# Shaping a minibinder for a phage tail tube protein

The surface this binder covers is built mostly from strands, with hydrophobic side chains bordered by charged ones. It belongs to the phage major tail tube protein from Megamonas hypermegale. The binder has 65 residues in three helices.

Target sequence: MKKQKKRVIRLIDAAIYEENELLGVANVEVGEISYLTDEVSGFGVGGSIDLPTTGQFDSVEITINWPAICEPAIKLAKPKFFDIQIRGALQVIGLDEVMDPDGIVISYRGMPKKFAPGKFERASTMDASNTFEATYLKMEYNDNTLMEIDKLSRKALIDGDDSMAAVKNILEG

Starting binder: HHSAADDARDEAIEAILFFAFQAGRGAGMSPEEIRRRLQRILRKLAPDPNPRLQRIIDEIVEEDS

The predicted pose of the binder on its target:
Amino acid sequence: MKKQKKRVIRLIDAAIYEENELLGVANVEVGEISYLTDEVSGFGVGGSIDLPTTGQFDSVEITINWPAICEPAIKLAKPKFFDIQIRGALQVIGLDEVMDPDGIVISYRGMPKKFAPGKFERASTMDASNTFEATYLKMEYNDNTLMEIDKLSRKALIDGDDSMAAVKNILEG
Amino acid sequence: HHSAADDARDEAIEAILFFAFQAGRGAGMSPEEIRRRLQRILRKLAPDPNPRLQRIIDEIVEEDS
Repeated sequence: MKKQKKRVIRLIDAAIYEENELLGVANVEVGEISYLTDEVSGFGVGGSIDLPTTGQFDSVEITINWPAICEPAIKLAKPKFFDIQIRGALQVIGLDEVMDPDGIVISYRGMPKKFAPGKFERASTMDASNTFEATYLKMEYNDNTLMEIDKLSRKALIDGDDSMAAVKNILEG
Repeated sequence: HHSAADDARDEAIEAILFFAFQAGRGAGMSPEEIRRRLQRILRKLAPDPNPRLQRIIDEIVEEDS
């Protein structure tokens, strides 16, 4: 049996904003990016080809886990794109902690893909969650851009240095 | 020694580095360029030297070979 390590970015007690309006506090998970790689079974010996698609991402998932079903959870379940900002830290912080200057800020644009309203059972928590497929994600740490991913333009900036992203389509001409 | 909070922070940093690695690969960056960018990201996230986190970058970049 093969065990895979789960690699998700977690923010605990993060503040969730839609267009500068605070919606509430929740836990957030950002999932790993999957490449579109399939083994293509060939004919005869060694016919498999296992190649990632250059410049494409399979999925960029963001999950907001609310402590209970609430109005923001219902709002974010509507089938439309949302522009969301998440403010948190790399470790557990209390609700009264200041996010600046040690804060993580995630800005994304995404479409809801799953809504879990939670349960009222004793054996289950009453957690509600919204899961999004993001087409755009930017992550900042203390005013430095760590990464910026745009699935529609098929570009990614890695590191807080914007100069490398300045190589535009002009040079590809 | 390290605490449970330190372990959680290190796991968060590793997840961020892995996410950035995957994004760089999807954008067609070479492993060498991705490594340099991950090193800079790590320094911003953990300004004090951390050999365990540095080794994580090596593991992430070599894991896909």

All structures and binding outcomes here are computational estimates, and none has been measured. Each mutant is made from, and compared with, the best design so far, called the incumbent. Residues belong to the binder unless marked as the target's.

## Mutant 1

Ala15 rests on target Ile9, Arg25 and the Gly26 backbone engage target Tyr35, and loop residue Asn50 has no steady partner. What do p.Ala15Leu, p.Arg25Ala, p.Gly26Ala and p.Asn50Ser do together?

Prediction: Computed binding goes down. The binder shifts, with Leu15 reaching target Arg7 and Ala26 hydrogen-bonding to target Gly55, backbone to backbone. Losing the hold of positions 25 and 26 on target Tyr35 may contribute.

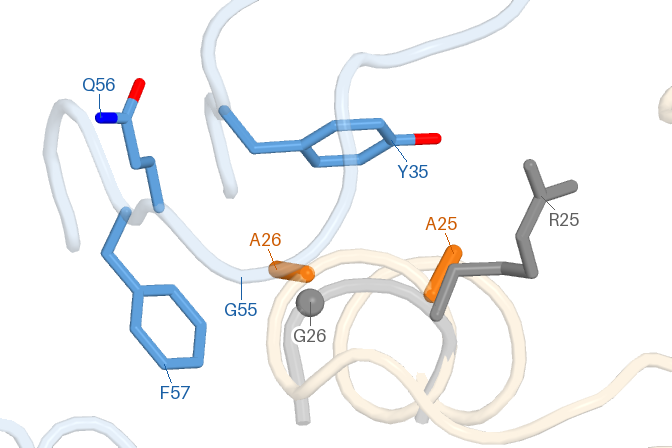
Mutations p.Gly26Ala and p.Arg25Ala near target Tyr35, Gly55 and Phe57, with old side chains gray, new ones orange and target residues blue. The close-ups each come from a single predicted structure, whose polar contacts are dashed; the discussion ignores those that don't recur across predictions.

## Mutant 2

In helix 1, Phe18 lies against target Arg7 and Glu32, and Ala27 against target Ala156. How do p.Phe18His and p.Ala27Pro fare?

Prediction: The pair sends computed binding down. His18 keeps target Arg7, but the binder moves, Pro27 only grazes target Thr54, and Met29 leaves target Ile158. Proline lacks a backbone amide hydrogen and may distort the helix end.

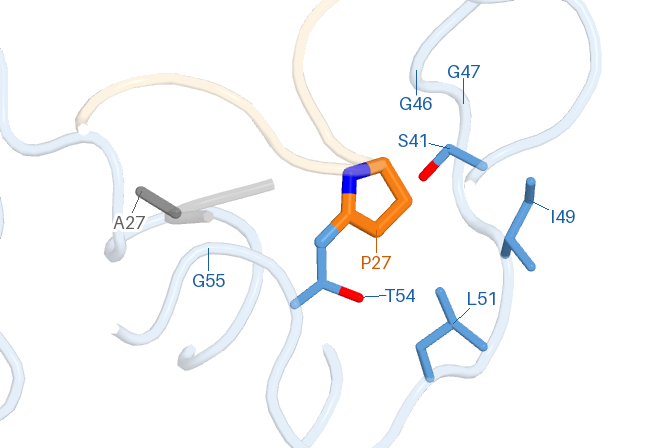
Mutation p.Ala27Pro near target Thr54 and Gly55, with the old binder laid onto the new pose.

## Mutant 3

Phe18 touches target Arg7 and Glu32, Ala23 meets target Phe57 and Ile149, and Arg40 and Lys44 in helix 2 form salt bridges with target Asp159. What follows from p.Phe18Leu, p.Ala23Met, p.Arg40His and p.Lys44Arg?

Prediction: Computed binding goes down sharply, and the binder cannot be placed reliably. Methionine may crowd its site, while the shorter, mostly neutral histidine is probably a poor partner for aspartate.

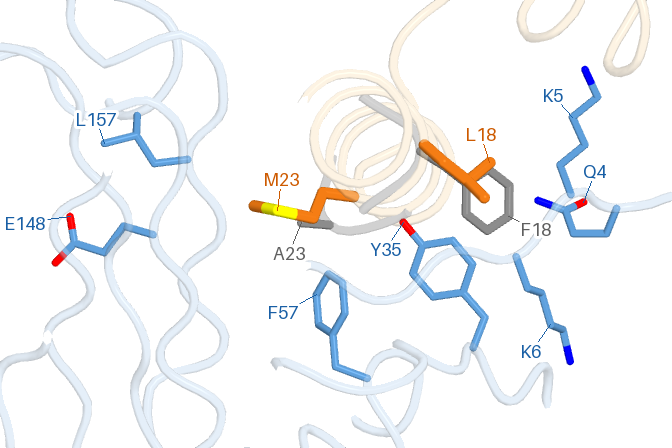
Mutations p.Ala23Met and p.Phe18Leu, with target Lys5, Tyr35 and Phe57.

## Mutant 4

Ala15 contacts target Ile9, Ala23 target Phe57 and Ile149, Arg25 target Tyr35, and Ile41 target Leu146 and Asp159. What is the effect of p.Ala15Ile, p.Ala23Ile, p.Arg25Tyr and p.Ile41Val?

Prediction: Computed binding goes down. Ile15 adds target Arg7 and Val41 keeps the old partners, but the binder shifts: Ile23 moves to target Met147, and Tyr25 merely brushes target Pro52. Extra bulk along helix 1 may prevent it from seating as before.

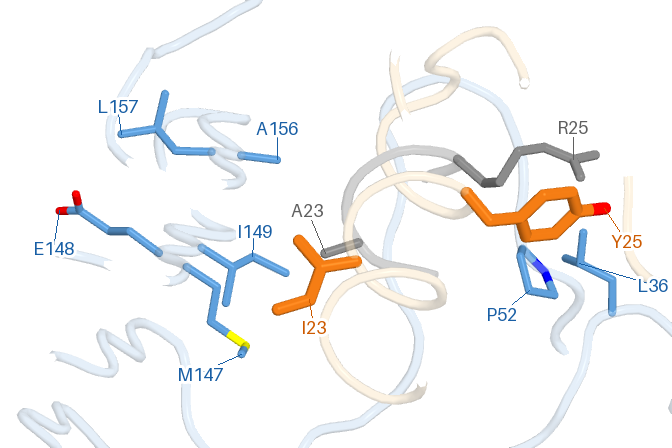
Mutations p.Ala23Ile and p.Arg25Tyr, with target Pro52, Met147 and Ile149.

## Mutant 5

Phe19 sits in a hydrophobic patch including target Ile9, Ile33 and Met147. Gly26 hydrogen-bonds to target Tyr35, and Arg40 and Lys44 pair with target Asp159. What happens with p.Phe19Tyr, p.Gly26Leu, p.Arg40Phe and p.Lys44Ala?

Prediction: Computed binding goes far down, leaving no trustworthy model of the complex. Removing the positive charges beside target Asp159 and burying a tyrosine hydroxyl are both plausible costs.

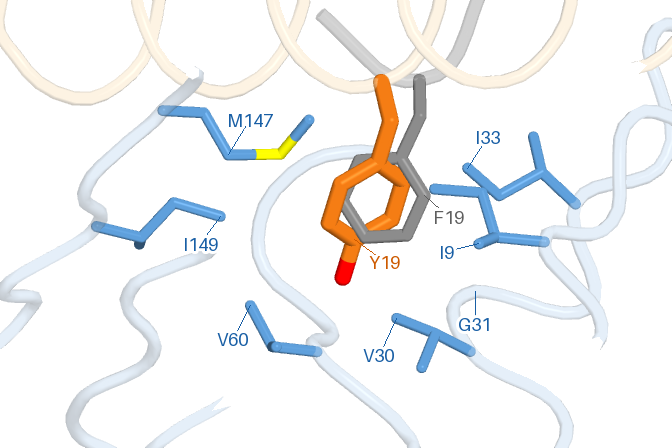
Mutation p.Phe19Tyr, with target Ile9, Ile33 and Met147.

## Mutant 6

The Phe18 ring lies over target Arg7 and Glu32. What does p.Phe18Glu do alone?

Prediction: Computed binding holds about level, and the incumbent stays. Glu18 finds no lasting partner, which suggests that the ring's contacts add little here.

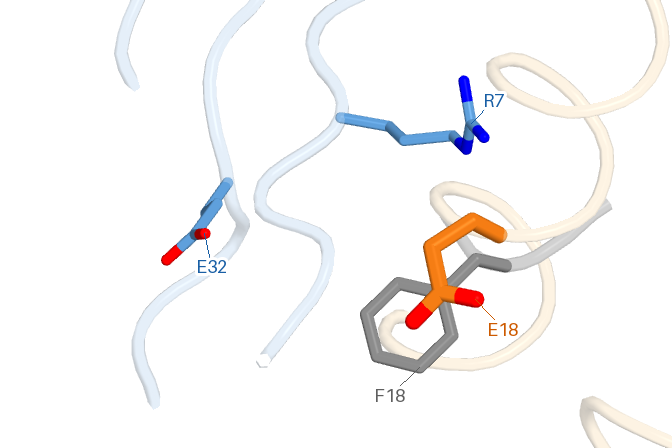
Mutation p.Phe18Glu, with target Arg7 and Glu32.

## Mutant 7

Phe18 again starts on target Arg7 and Glu32. Ala20 faces target Met147 and Ile158, Ala23 target Phe57 and Ile149, and Leu45 target Tyr141 and Leu146. How do p.Phe18Glu, p.Ala20Tyr, p.Ala23Leu and p.Leu45Trp combine?

Prediction: They drive computed binding steeply down, and the binder's position becomes uncertain. Since Glu18 is tolerated alone, crowding by one or more of the enlarged side chains is the likelier cause.

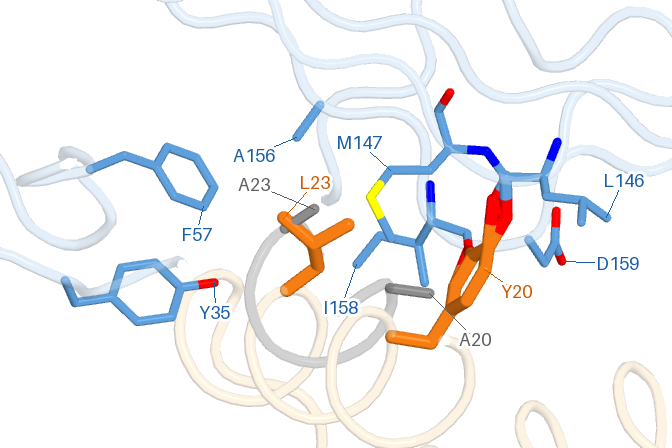
Mutations p.Ala23Leu and p.Ala20Tyr, with target Phe57, Met147 and Ile158.

## Mutant 8

Phe19 reaches target Ile9, Val30, Gly31, Ile33, Leu137, Met147 and Ile149. What comes of p.Phe19Ile?

Prediction: Computed binding goes down. Ile19 retains only target Ile9, Ile33 and Met147. With its neighbours unchanged, the shorter, branched side chain apparently gives up the ring's reach and gains nothing in return.

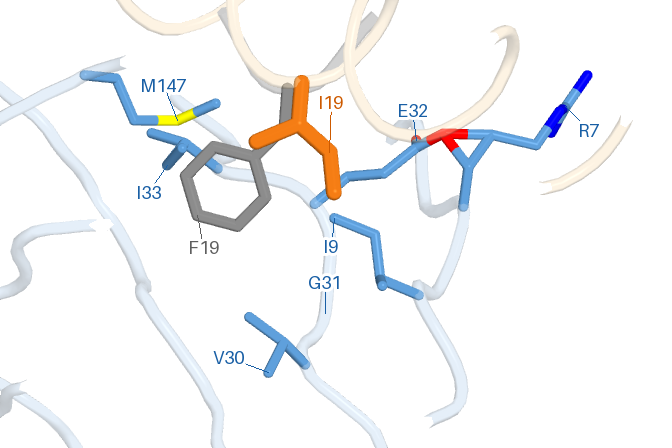
Mutation p.Phe19Ile, with target Ile9, Val30, Ile33 and Met147.

## Mutant 9

In helix 1, Ala8 has no steady partner and Ala15 rests on target Ile9. What do p.Ala8Gln and p.Ala15Gly bring?

Prediction: Computed binding goes up, making this the incumbent. Gln8 lies against target Gln91, while Gly15 skims target Val8 and Ile9. Phe19 adds target Val60, and Gln22 hydrogen-bonds to the backbone of target Ile33. Glycine may let the helix settle closer, though neither mutation is tested alone.

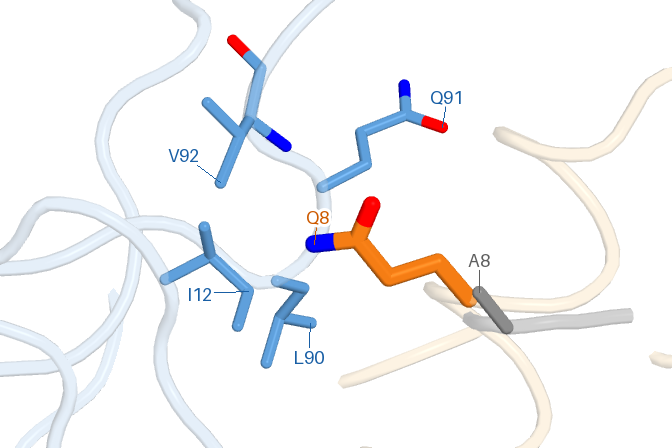
Mutation p.Ala8Gln, with target Leu90 and Gln91.

## Mutant 10

Phe18 touches target Arg7, Gln22 bonds to the backbone of target Ile33, and Arg40 and Glu63 form salt bridges with target Asp159 and Arg7, respectively. Where do p.Phe18Tyr, p.Gln22Leu, p.Arg40Asn and p.Glu63Leu lead?

Prediction: Computed binding goes down a long way. Tyr18 and Leu22 keep the same neighbours, but leucine's side chain cannot hydrogen-bond. Asn40 offers target Asp159 only a hydrogen bond, and Leu63 loses contact. The lost polar pairings probably matter.

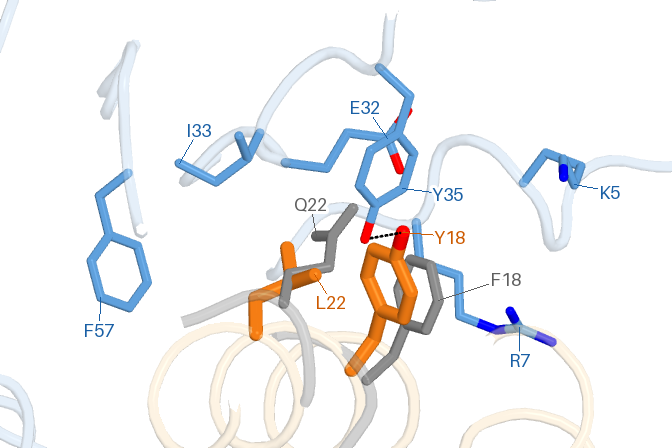
Mutations p.Gln22Leu and p.Phe18Tyr, with target Arg7 and Ile33.

## Mutant 11

Ala12 touches target Leu90, Phe19 spans the patch around target Ile33 and Met147, Ala23 meets target Ile149, and Asp64 in helix 3 has no steady partner. What results from p.Ala12Ile, p.Phe19Ala, p.Ala23Val and p.Asp64Asn?

Prediction: Computed binding goes up, and all four mutations carry forward. Ile12 stays on target Leu90 and Ala19 keeps only target Met147, while Val23 covers target Met147, Ile149, Ala156 and Ile158. Shrinking position 19 alone is costly in mutant 8, so packing elsewhere, perhaps at Val23, may compensate here.

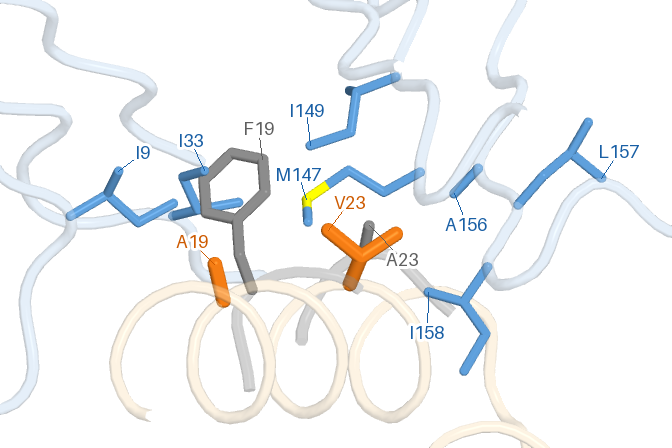
Mutations p.Phe19Ala and p.Ala23Val, with target Met147, Ile149, Ala156 and Ile158.

## Mutant 12

In this incumbent, Phe18 leans on target Arg7. What does p.Phe18Glu do here?

Prediction: It takes computed binding up and joins the incumbent. Glu18 forms a salt bridge with target Arg7, while Glu14 loses its own. The same mutation is neutral in mutant 6, so the intervening changes may position the glutamate better.

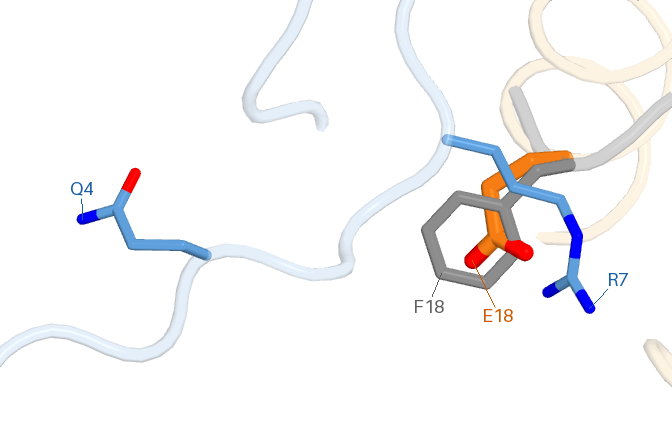
Mutation p.Phe18Glu, with target Gln4 and Arg7.

## Mutant 13

Glu14 lies against target Arg7, and Ile16 against target Ile9 and Met139. How do p.Glu14Ile and p.Ile16Leu perform?

Prediction: Computed binding goes down. Ile14 still touches target Arg7, and Leu16 trades target Met139 for target Leu146. Either the lost negative charge or the altered hydrophobic shape could be responsible.

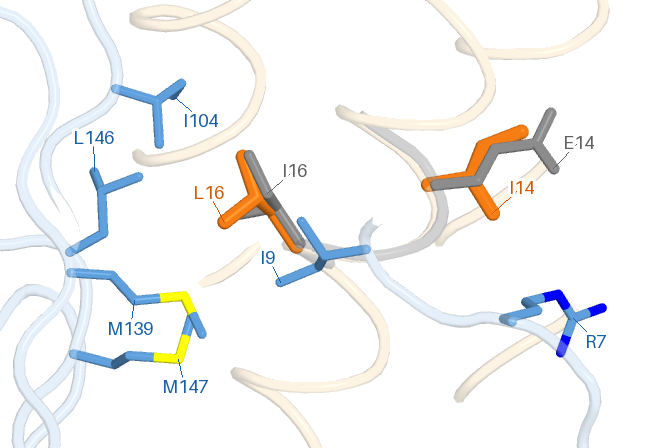
Mutations p.Ile16Leu and p.Glu14Ile, with target Arg7, Ile9, Met139 and Leu146.

## Mutant 14

Asn50, in the loop between helices 2 and 3, makes no lasting target contact. What follows from p.Asn50Pro?

Prediction: Computed binding is essentially unchanged, and the mutation is not kept. Pro50 also lacks a partner, which may explain the tolerance, although Leu45 loses touch with target Leu90.

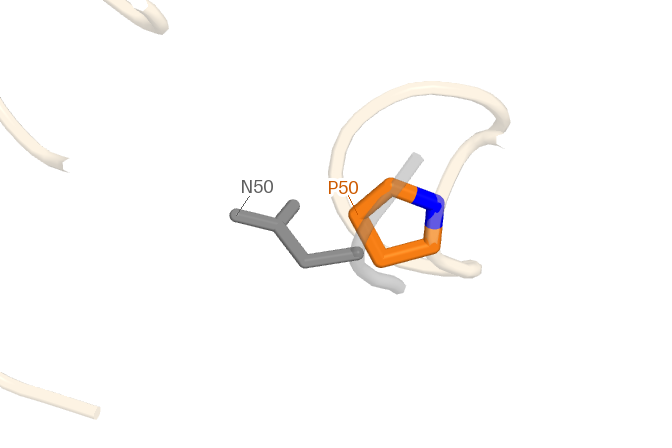
Mutation p.Asn50Pro, with no target residue near enough to draw.

## Mutant 15

Ile16, midway along helix 1, nestles against target Ile9 and Met139. What is the effect of p.Ile16Ser?

Prediction: This single mutation sends computed binding far down, and no dependable bound arrangement emerges. Small, polar serine probably cannot supply the hydrophobic packing that anchors the helix.

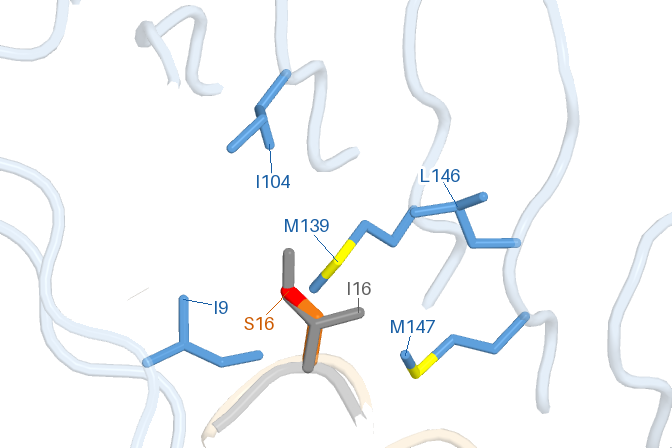
Mutation p.Ile16Ser near target Ile9 and Met139, with the mutant laid onto the earlier design's pose.

## Mutant 16

Arg9 touches target Leu90, Met29 touches target Ile158, Glu33 has no steady partner, and Glu59 forms a salt bridge with target Arg7. What do p.Arg9Met, p.Met29Gln, p.Glu33Met and p.Glu59Ser produce?

Prediction: Computed binding goes down heavily. Met9 keeps target Leu90 and Met33 remains unengaged, but Gln29 scarcely reaches target Ile158, and Ser59 only hydrogen-bonds to target Arg7. Weaker charge pairing and poorer loop packing may both contribute.

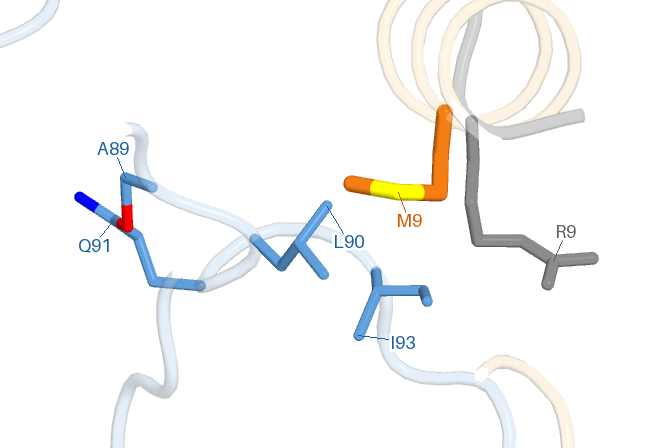
Mutation p.Arg9Met, with target Leu90, Gln91 and Ile93.

## Mutant 17

Ala4, early in helix 1, has no steady partner, and loop residue Met29 rests on target Ile158. How do p.Ala4Pro and p.Met29Tyr fare?

Prediction: Computed binding stays about the same, so the incumbent remains. Tyr29 covers target Leu157 and Ile158, and Asp6 hydrogen-bonds to target Gln91, but Val23 leaves target Ala156. The gains and the loss may cancel.

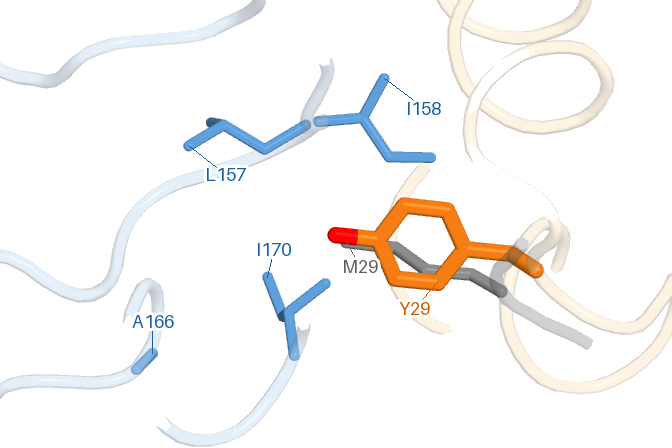
Mutation p.Met29Tyr, with target Leu157 and Ile158.

## Mutant 18

With Met29 still on target Ile158, what does p.Met29Tyr do by itself?

Prediction: Computed binding again holds steady, and the mutation is not adopted. Tyr29 adds target Leu157 while Val23 loses target Ala156, as before. Position 29 seems to accept another large, mostly nonpolar side chain, and p.Ala4Pro appears to matter little.

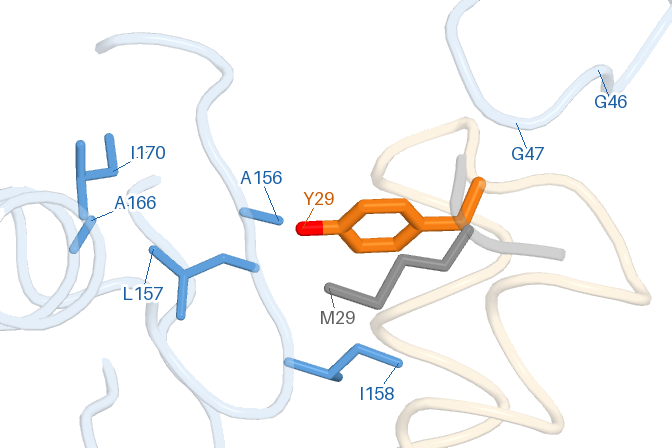
Mutation p.Met29Tyr, with target Ala156, Leu157 and Ile158.

## What the target wants

The best design is mutant 12, whose computed binding is far above that of the start. It carries p.Ala8Gln, p.Ala12Ile, p.Ala15Gly, p.Phe18Glu, p.Phe19Ala, p.Ala23Val and p.Asp64Asn.

Final binder: HHSAADDQRDEIIEGILEAAFQVGRGAGMSPEEIRRRLQRILRKLAPDPNPRLQRIIDEIVEENS

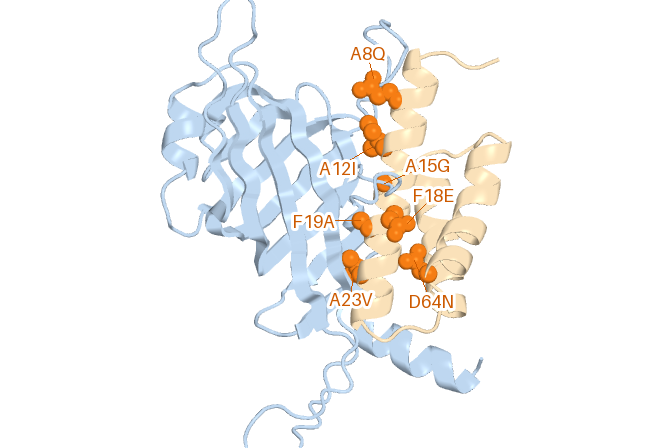
The final complex, with the target pale blue, the binder pale orange and side chains that differ from the start as orange spheres.

The predictions favor a closely fitted hydrophobic face on helix 1. Ile16, against target Ile9 and Met139, has the clearest individual support. Ile12 and Ile13 cover target Leu90, while Ala19 and Val23 share the patch around target Met147. Small residues at positions 15 and 19 are favored only as parts of combinations. In the following loop, methionine or tyrosine at position 29 suits target Ile158.

Around this face, the predictions favor complementary charges: Glu18, Glu59 and Glu63 for target Arg7, and Arg40 and Lys44 for target Asp159. Of these, only Glu18 is tested alone, and its benefit depends on the surrounding design.

They disfavor a small polar residue at position 16, and replacing Phe19 with isoleucine on its own. Less directly, the combined mutants argue against removing the salt bridges, placing proline at position 27, or loading positions 15, 20, 23 and 26 with side chains larger than valine.